# Minibinder mutations against an anti-sigma factor antagonist from Ignavibacteria bacterium

Target sequence: MTENEQITERLVDETLIVALSGQFTGGEESEAFQTVLQRALVNGSKTVVVDLERVAYINSSFIGGLLAAHTSISRKGGAIVLCNVPEALQQILHVTRLDNVFDSYSSVDEALDAHNNDQ

Starting binder: DSFMSYEELARLMRRILRRLDRFGDEDDEYVRLLRRLVRQQAEVLEEFKNNEQVRQDIAVIISYIEKEVEELEEEEEEQ

The predicted pose of the binder on its target:
């Protein structure tokens, strides 16, 4: 039995905070993450903050899935933002020119301040 | 050998762009986003054409974009 200990969720106002830990390389853990994002889309969350502080390993399958989710949420006026982006992900995003697609912040609090507090 | 070659990947990207050309792009930000993403990956491919790992990363990323294009095409057929 695999309860997904690698993903936690909490809702702050209309912003869903999704904290990831461990490895996300395209397997069942990545499918579970996609399910969380799809639920946020259906539930009408305006902003999804993805916290990567505890992520150990990722690959391009994670990036592809994140990109697909980004396009889907953007169609409905929402946003996915990243925080605590690990160096390995930063390298892949930079090489593939996707670092301009995702807003990223150095902490969850900064992401929340940027995306929901005054407006 | 197990990775998509430069030629195969370049061909795939051109095919995706042709598929996107069927949609109105001036007022559809989603179509414009998908086209921009594919074009960016094509630019990366040219810059890093001899880097097998970068080609593999691009191939995976492009496969996700292609799925988005497939969904767009299915929506259009339902009219």
């Amino acid at each position: 039995m695999t309860e997904n200990e690698q993903i936690t969720e909490r809702l702050v106002d209309e912003t869903l905070i999704v904290a990831l830990s461990g490895q996300f390389t395209g397997g069942e853990e990545s499918e579970a993450f996609q399910t969380v994002l799809q639920r946020a889309l259906v539930n009408g969350s305006k902003t999804v903050v993805v916290d990567l502080e505890r992520v150990a390993y990722i690959n391009s399958s994670f990036i592809g899935g994140l990109l697909a989710a980004h396009t889907s949420i953007s169609r409905k006026g929402g946003a996915i933002v990243l925080c605590n982006v690990p160096e390995a992900l930063q390298q892949i995003l930079h090489v593939t020119r996707l670092d301009n697609v995702f807003d990223s912040y150095s902490s969850v609090d900064e992401a929340l301040d940027a995306h929901n507090n005054d407006q | 050998d197990s990775f998509m070659s430069y030629e195969e990947l370049a061909r795939l990207m051109r095919r995706i762009l042709r598929r996107l050309d069927r949609f109105g792009d001036e007022d559809d930000e989603y179509v414009r986003l998908l086209r921009r993403l594919v074009r960016q990956q094509a630019e990366v491919l040219e810059e890093f054409k001899n880097n097998e790992q970068v080609r593999q990363d691009i191939a995976v990323i492009i496969s996700y974009i292609e799925k988005e294009v497939e969904e767009l095409e299915e929506e259009e057929e339902e009219q």

All structures and binding changes described here come from computation, not from laboratory measurement.

## Design 1: binder positions 1 and 30

Mutating D to S at position 1 and Y to H at position 30 gives a predicted gain. Residue 1 stays clear of the target. H30, in helix 2, rests against target T71 and R75 as the tyrosine did, and binder L34 now reaches T71. The smaller ring may fit more easily, though neither mutation is isolated. This design becomes the parent sequence.

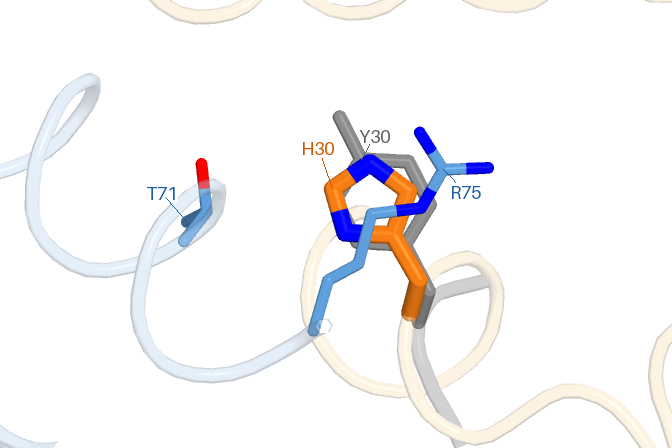
Y to H at position 30 beside target T71 and R75, with the old side chain gray, the new one orange and target residues blue. Throughout, dashed lines are the polar contacts of just the one model drawn; the discussion ignores those that don't recur across predictions.

## Design 2: binder positions 37, 48, 54 and 64

L to I at 37, F to Y at 48, V to I at 54 and Y to D at 64 bring a large predicted loss. I37 and I54 keep their contacts, while loop residue Y48 leaves target V95. In helix 3, Y64 covered target S61, G64 and G65. Aspartate hydrogen-bonds to the G65 backbone but loses S61, and probably covers this glycine-rich surface poorly. The parent sequence stands.

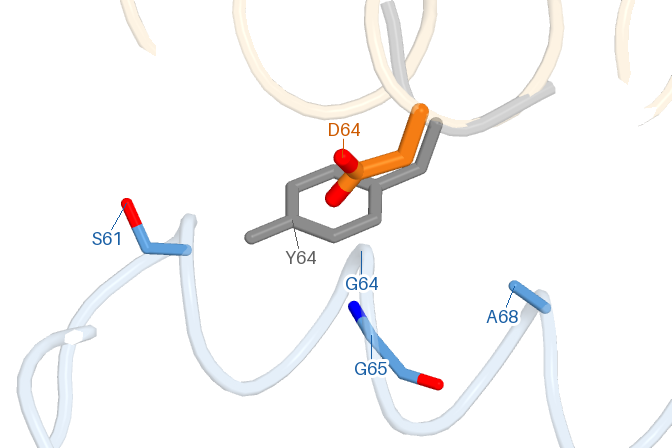
Y to D at position 64, with target S61, G64, G65 and A68.

## Design 3: binder positions 30, 33, 41 and 64

A large predicted loss follows H to N at 30, L to I at 33, Q to S at 41 and Y to R at 64. No reliable complex is modelled, so the cause is uncertain. The mutations remove both rings and shorten Q41, which hydrogen-bonded to the target T96 backbone. None is kept.

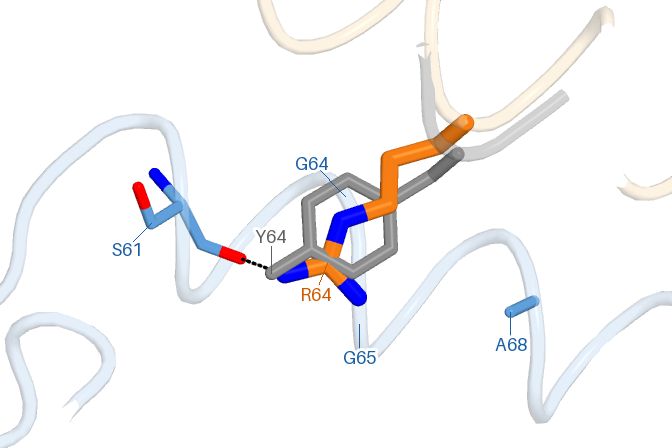
Y to R at position 64, with target S61, G64, G65 and A68.

## Design 4: binder positions 60 and 64

V to S at 60 and Y to N at 64 yield a predicted loss. Binder S60 adds a hydrogen bond to target S60 but loses target S61, and N64 touches only target G64. The new bond apparently cannot repay the reduced packing, and both mutations are dropped.

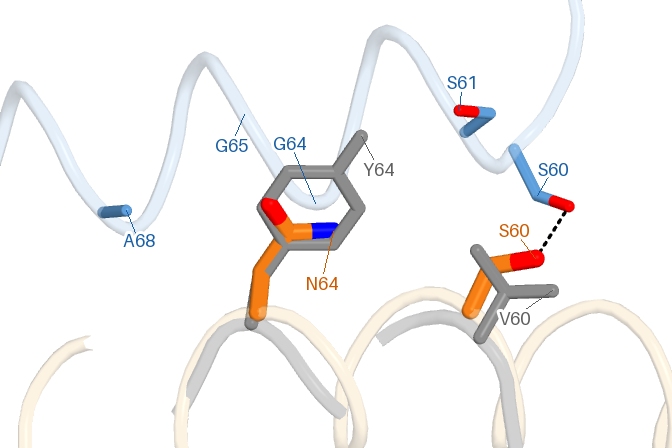
Y to N at 64 and V to S at 60, with target S60, S61, G64 and G65.

## Design 5: binder positions 30, 34, 41 and 47

With H to Y at 30, L to H at 34, Q to H at 41 and E to Q at 47, the result is a predicted loss. Y30 adds hydrogen bonds to the target backbone at S74 and R75, and H34 and H41 preserve their predecessors' contacts. However, neutral Q47 cannot form a salt bridge with target R97, and binder E43 loses its own. That lost charge pairing may outweigh the additions. The parent sequence is unchanged.

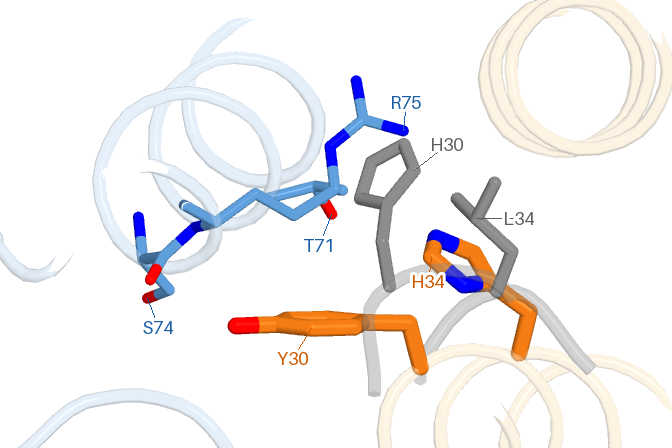
H to Y at 30 and L to H at 34, with target T71, S74 and R75.

## Design 6: binder positions 40, 44, 61 and 75

Q to D at 40, V to Q at 44, I to R at 61 and E to Y at 75 produce a large predicted loss. The binder cannot be placed reliably. In the parent sequence, which is retained, I61 nestles against target I63, T96 and L98, a largely nonpolar patch likely to disfavor arginine. Binder E75 also gives up the charge that paired with target R75.

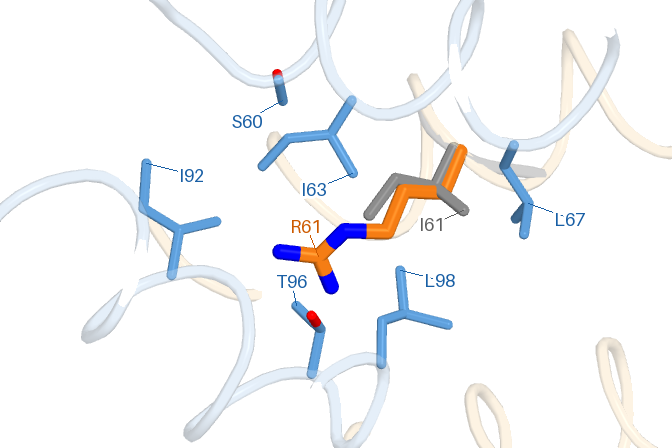
I to R at 61, laid onto the parent pose, with target I63, T96 and L98.

## Design 7: binder positions 22, 37, 57 and 60

R to A at 22, L to I at 37, D to Y at 57 and V to A at 60 leave predicted binding essentially unchanged. Residue 22 lies off the interface. Y57 trades a hydrogen bond to target S60 for packing that extends to I63 and I92, and I37 adds target V101. Meanwhile, A60 loses target S61, and binder E68 loses its hydrogen bonds to T71 and S72. These effects may cancel, and the design is not adopted.

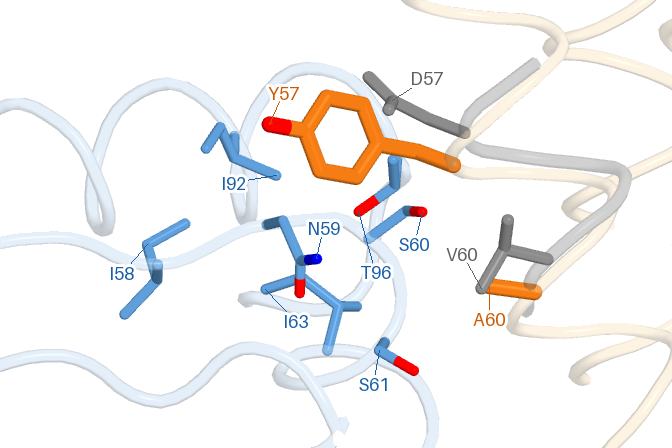
D to Y at 57 and V to A at 60, with target S60, S61, I63 and I92.

## Design 8: binder positions 43 and 60

E to I at 43 and V to I at 60 cause a large predicted loss. No dependable pose emerges. Isoleucine cannot replace the salt bridge from E43 to target R97, and extra bulk at 60 may crowd target S60 and S61. Both mutations are discarded.

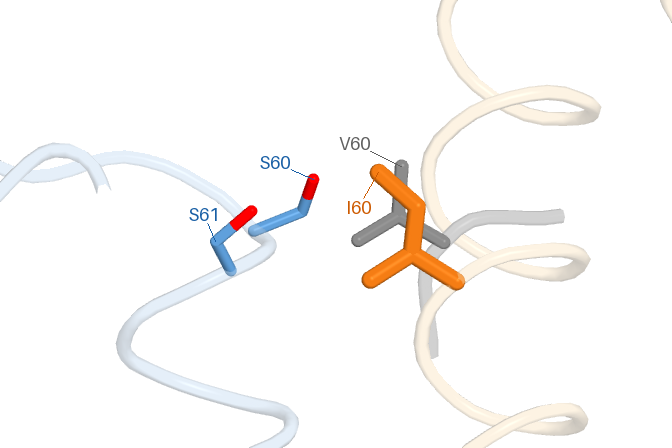
V to I at 60, with target S60 and S61.

## Design 9: binder positions 48 and 68

A predicted gain accompanies F to Y at 48 and E to Q at 68. Y48 still lies against target V95, and Q68, like the glutamate, touches target A68 and hydrogen-bonds to T71 and S72. These unchanged contacts do not explain the gain, although a neutral amide may be easier to bury. This design is the new parent sequence.

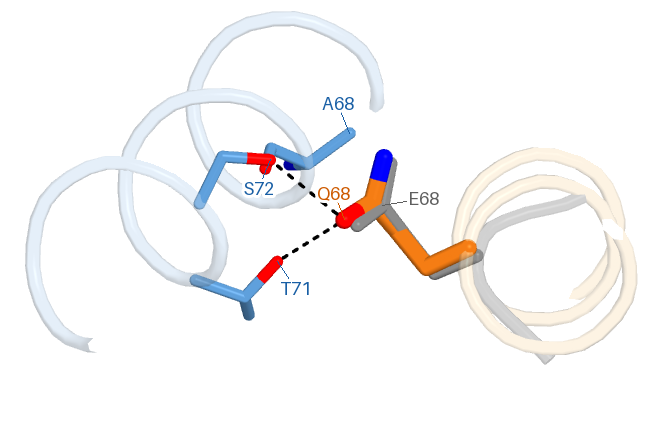
E to Q at 68, with target A68, T71 and S72.

## Design 10: binder positions 40, 44, 61 and 75

Q to Y at 40, V to L at 44, I to S at 61 and E to D at 75 lead to a large predicted loss. The modelled placement is unreliable. Serine would leave the nonpolar patch around target L98 underfilled, and the shorter acid may not reach target R75. The parent sequence remains.

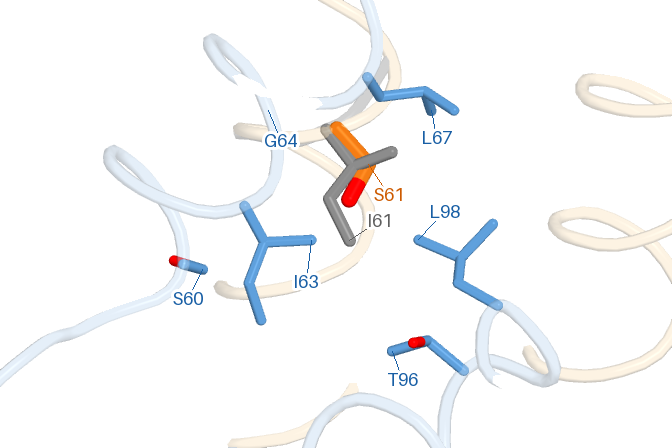
I to S at 61, laid onto the parent pose, with target I63, T96 and L98.

## Design 11: binder positions 37, 48, 60 and 64

For L to D at 37, Y to F at 48, V to A at 60 and Y to M at 64, the predicted loss is large. F48 and A60 keep their contacts, but D37 puts a charge against target L67, which is probably costly. M64 loses target A68, while binder I61 slips off L98 and binder Q68 loses its hydrogen bonds. Nothing is carried forward.

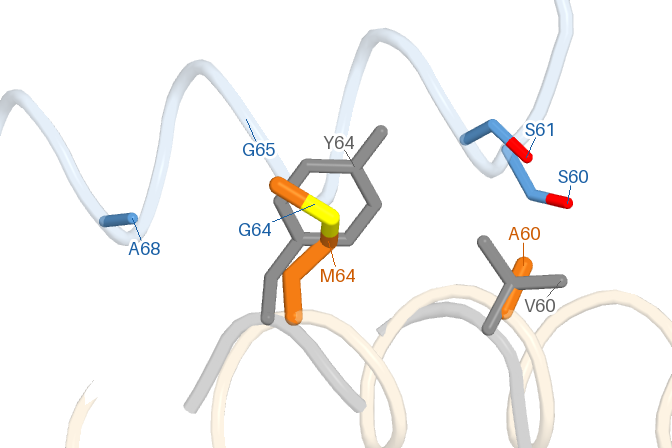
Y to M at 64 and V to A at 60, with target S60, S61, G64, G65 and A68.

## Design 12: binder positions 43, 60, 64 and 75

E to V at 43, V to Y at 60, Y to I at 64 and E to I at 75 result in a large predicted loss. The prediction settles on no clear arrangement. The acids that paired with target R97 and R75 are gone, as is the ring over target G64 and G65, and any of these could contribute. The design is set aside.

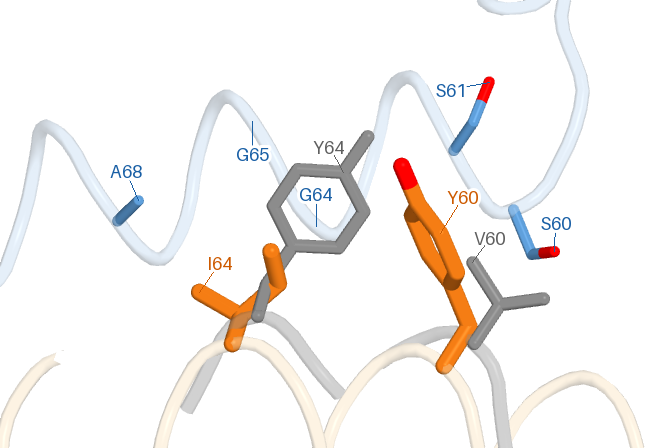
Y to I at 64 and V to Y at 60, with target S60, S61, G64 and G65.

## Design 13: binder positions 43 and 61

E to K at 43 and I to V at 61 incur a large predicted loss. The binding geometry becomes uncertain. Lysine would repel target R97 where glutamate attracted it, and valine offers less bulk against target I63, T96 and L98. The two effects cannot be separated, and neither mutation is kept.

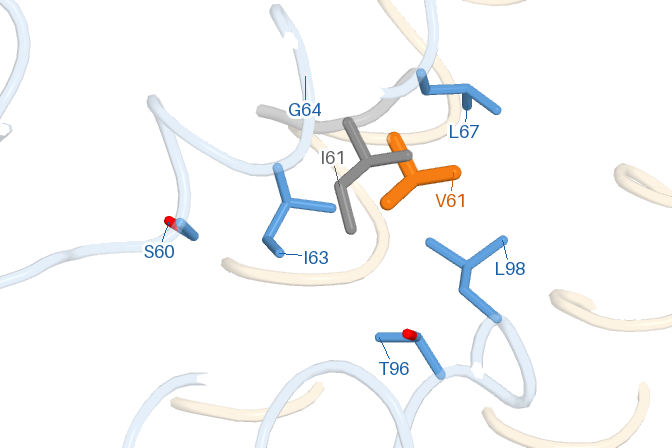
I to V at 61, with target I63, T96 and L98.

## Design 14: binder positions 48, 57, 68 and 75

Mutating Y to I at 48, D to E at 57, Q to R at 68 and E to R at 75 gives a large predicted loss. No trustworthy complex is obtained. Arginines replace the binder's partners for target T71, S72 and R75, so repulsion from target R75 is one plausible cause. The parent sequence stays.

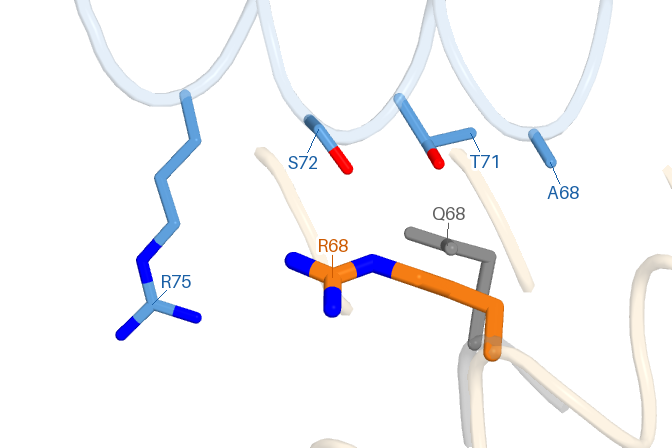
Q to R at 68, with target A68, T71, S72 and R75.

## Design 15: binder positions 57, 64, 65 and 67

Predicted binding holds about level after D to Y at 57, Y to F at 64, I to A at 65 and K to A at 67. Y57 spreads from target S60 onto I58, N59, I63 and I92. F64 shifts from the target's glycines toward L67 and T71, suggesting that a ring can serve here without a hydroxyl. A65 loses target L67, which binder I61 picks up, and binder residue 67 makes no lasting contact. The parent sequence is retained.

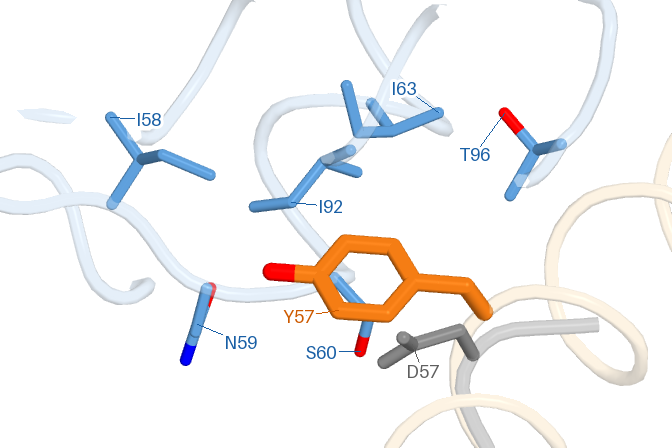
D to Y at 57, with target I58, N59, S60, I63 and I92.

## Design 16: binder positions 37, 40, 57 and 65

L to I at 37, Q to D at 40, D to Y at 57 and I to A at 65 deliver a predicted gain. Whereas Q40 only grazed target R97, D40 forms a salt bridge with it. Y57 covers target N59, S60, I63 and I92, and I37 moves from target L67 to V101. A65 also leaves L67, which binder I61 and Y64 take over. The extra salt bridge may distinguish this design from earlier Y57 variants, but it is not isolated. All four mutations are kept.

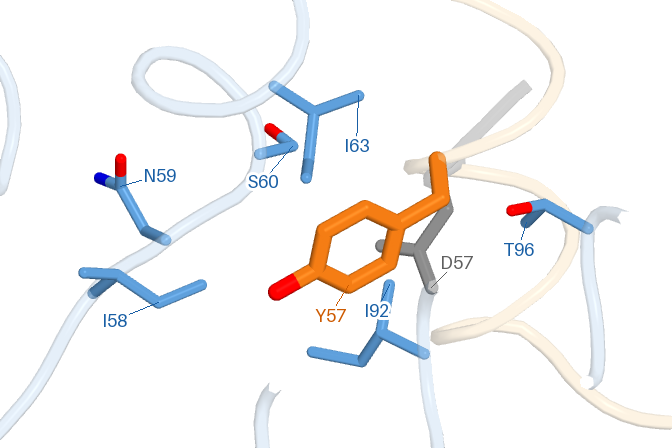
D to Y at 57, with target N59, S60, I63 and I92.

## What the predictions favor

Design 16 is the best overall, with a confidently modelled interface and a large predicted gain over the starting binder.

Final binder: SSFMSYEELARLMRRILRRLDRFGDEDDEHVRLLRRIVRDQAEVLEEYKNNEQVRQYIAVIISYAEKQVEELEEEEEEQ

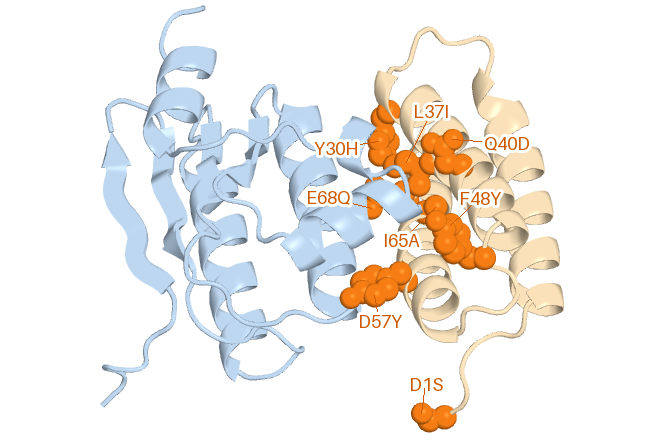
The final complex, with the target pale blue, the binder pale orange and side chains that differ from the start as orange spheres.

Because the mutations come in groups, preferences at single positions are inferences. The predictions favor a nonpolar center: binder I61 against target L67, T96 and L98, I37 against V101, and V44, Y48 and V54 around V95. They favor an aromatic ring at binder position 64 and accommodate another at 57, reaching target I63 and I92.

At the edges, the favored pattern has acids at binder positions 40, 43 and 47 around target R97, and glutamate at 75 opposite target R75. Binder Q41 bonds to the target T96 backbone, while H30 and Q68 lie against target T71.

Every design that replaces binder I61, E43 or E75, removes the ring at 64, or enlarges V60 shows a predicted loss. These changes are best avoided, along with charges against the nonpolar center and positive residues facing the target's arginines.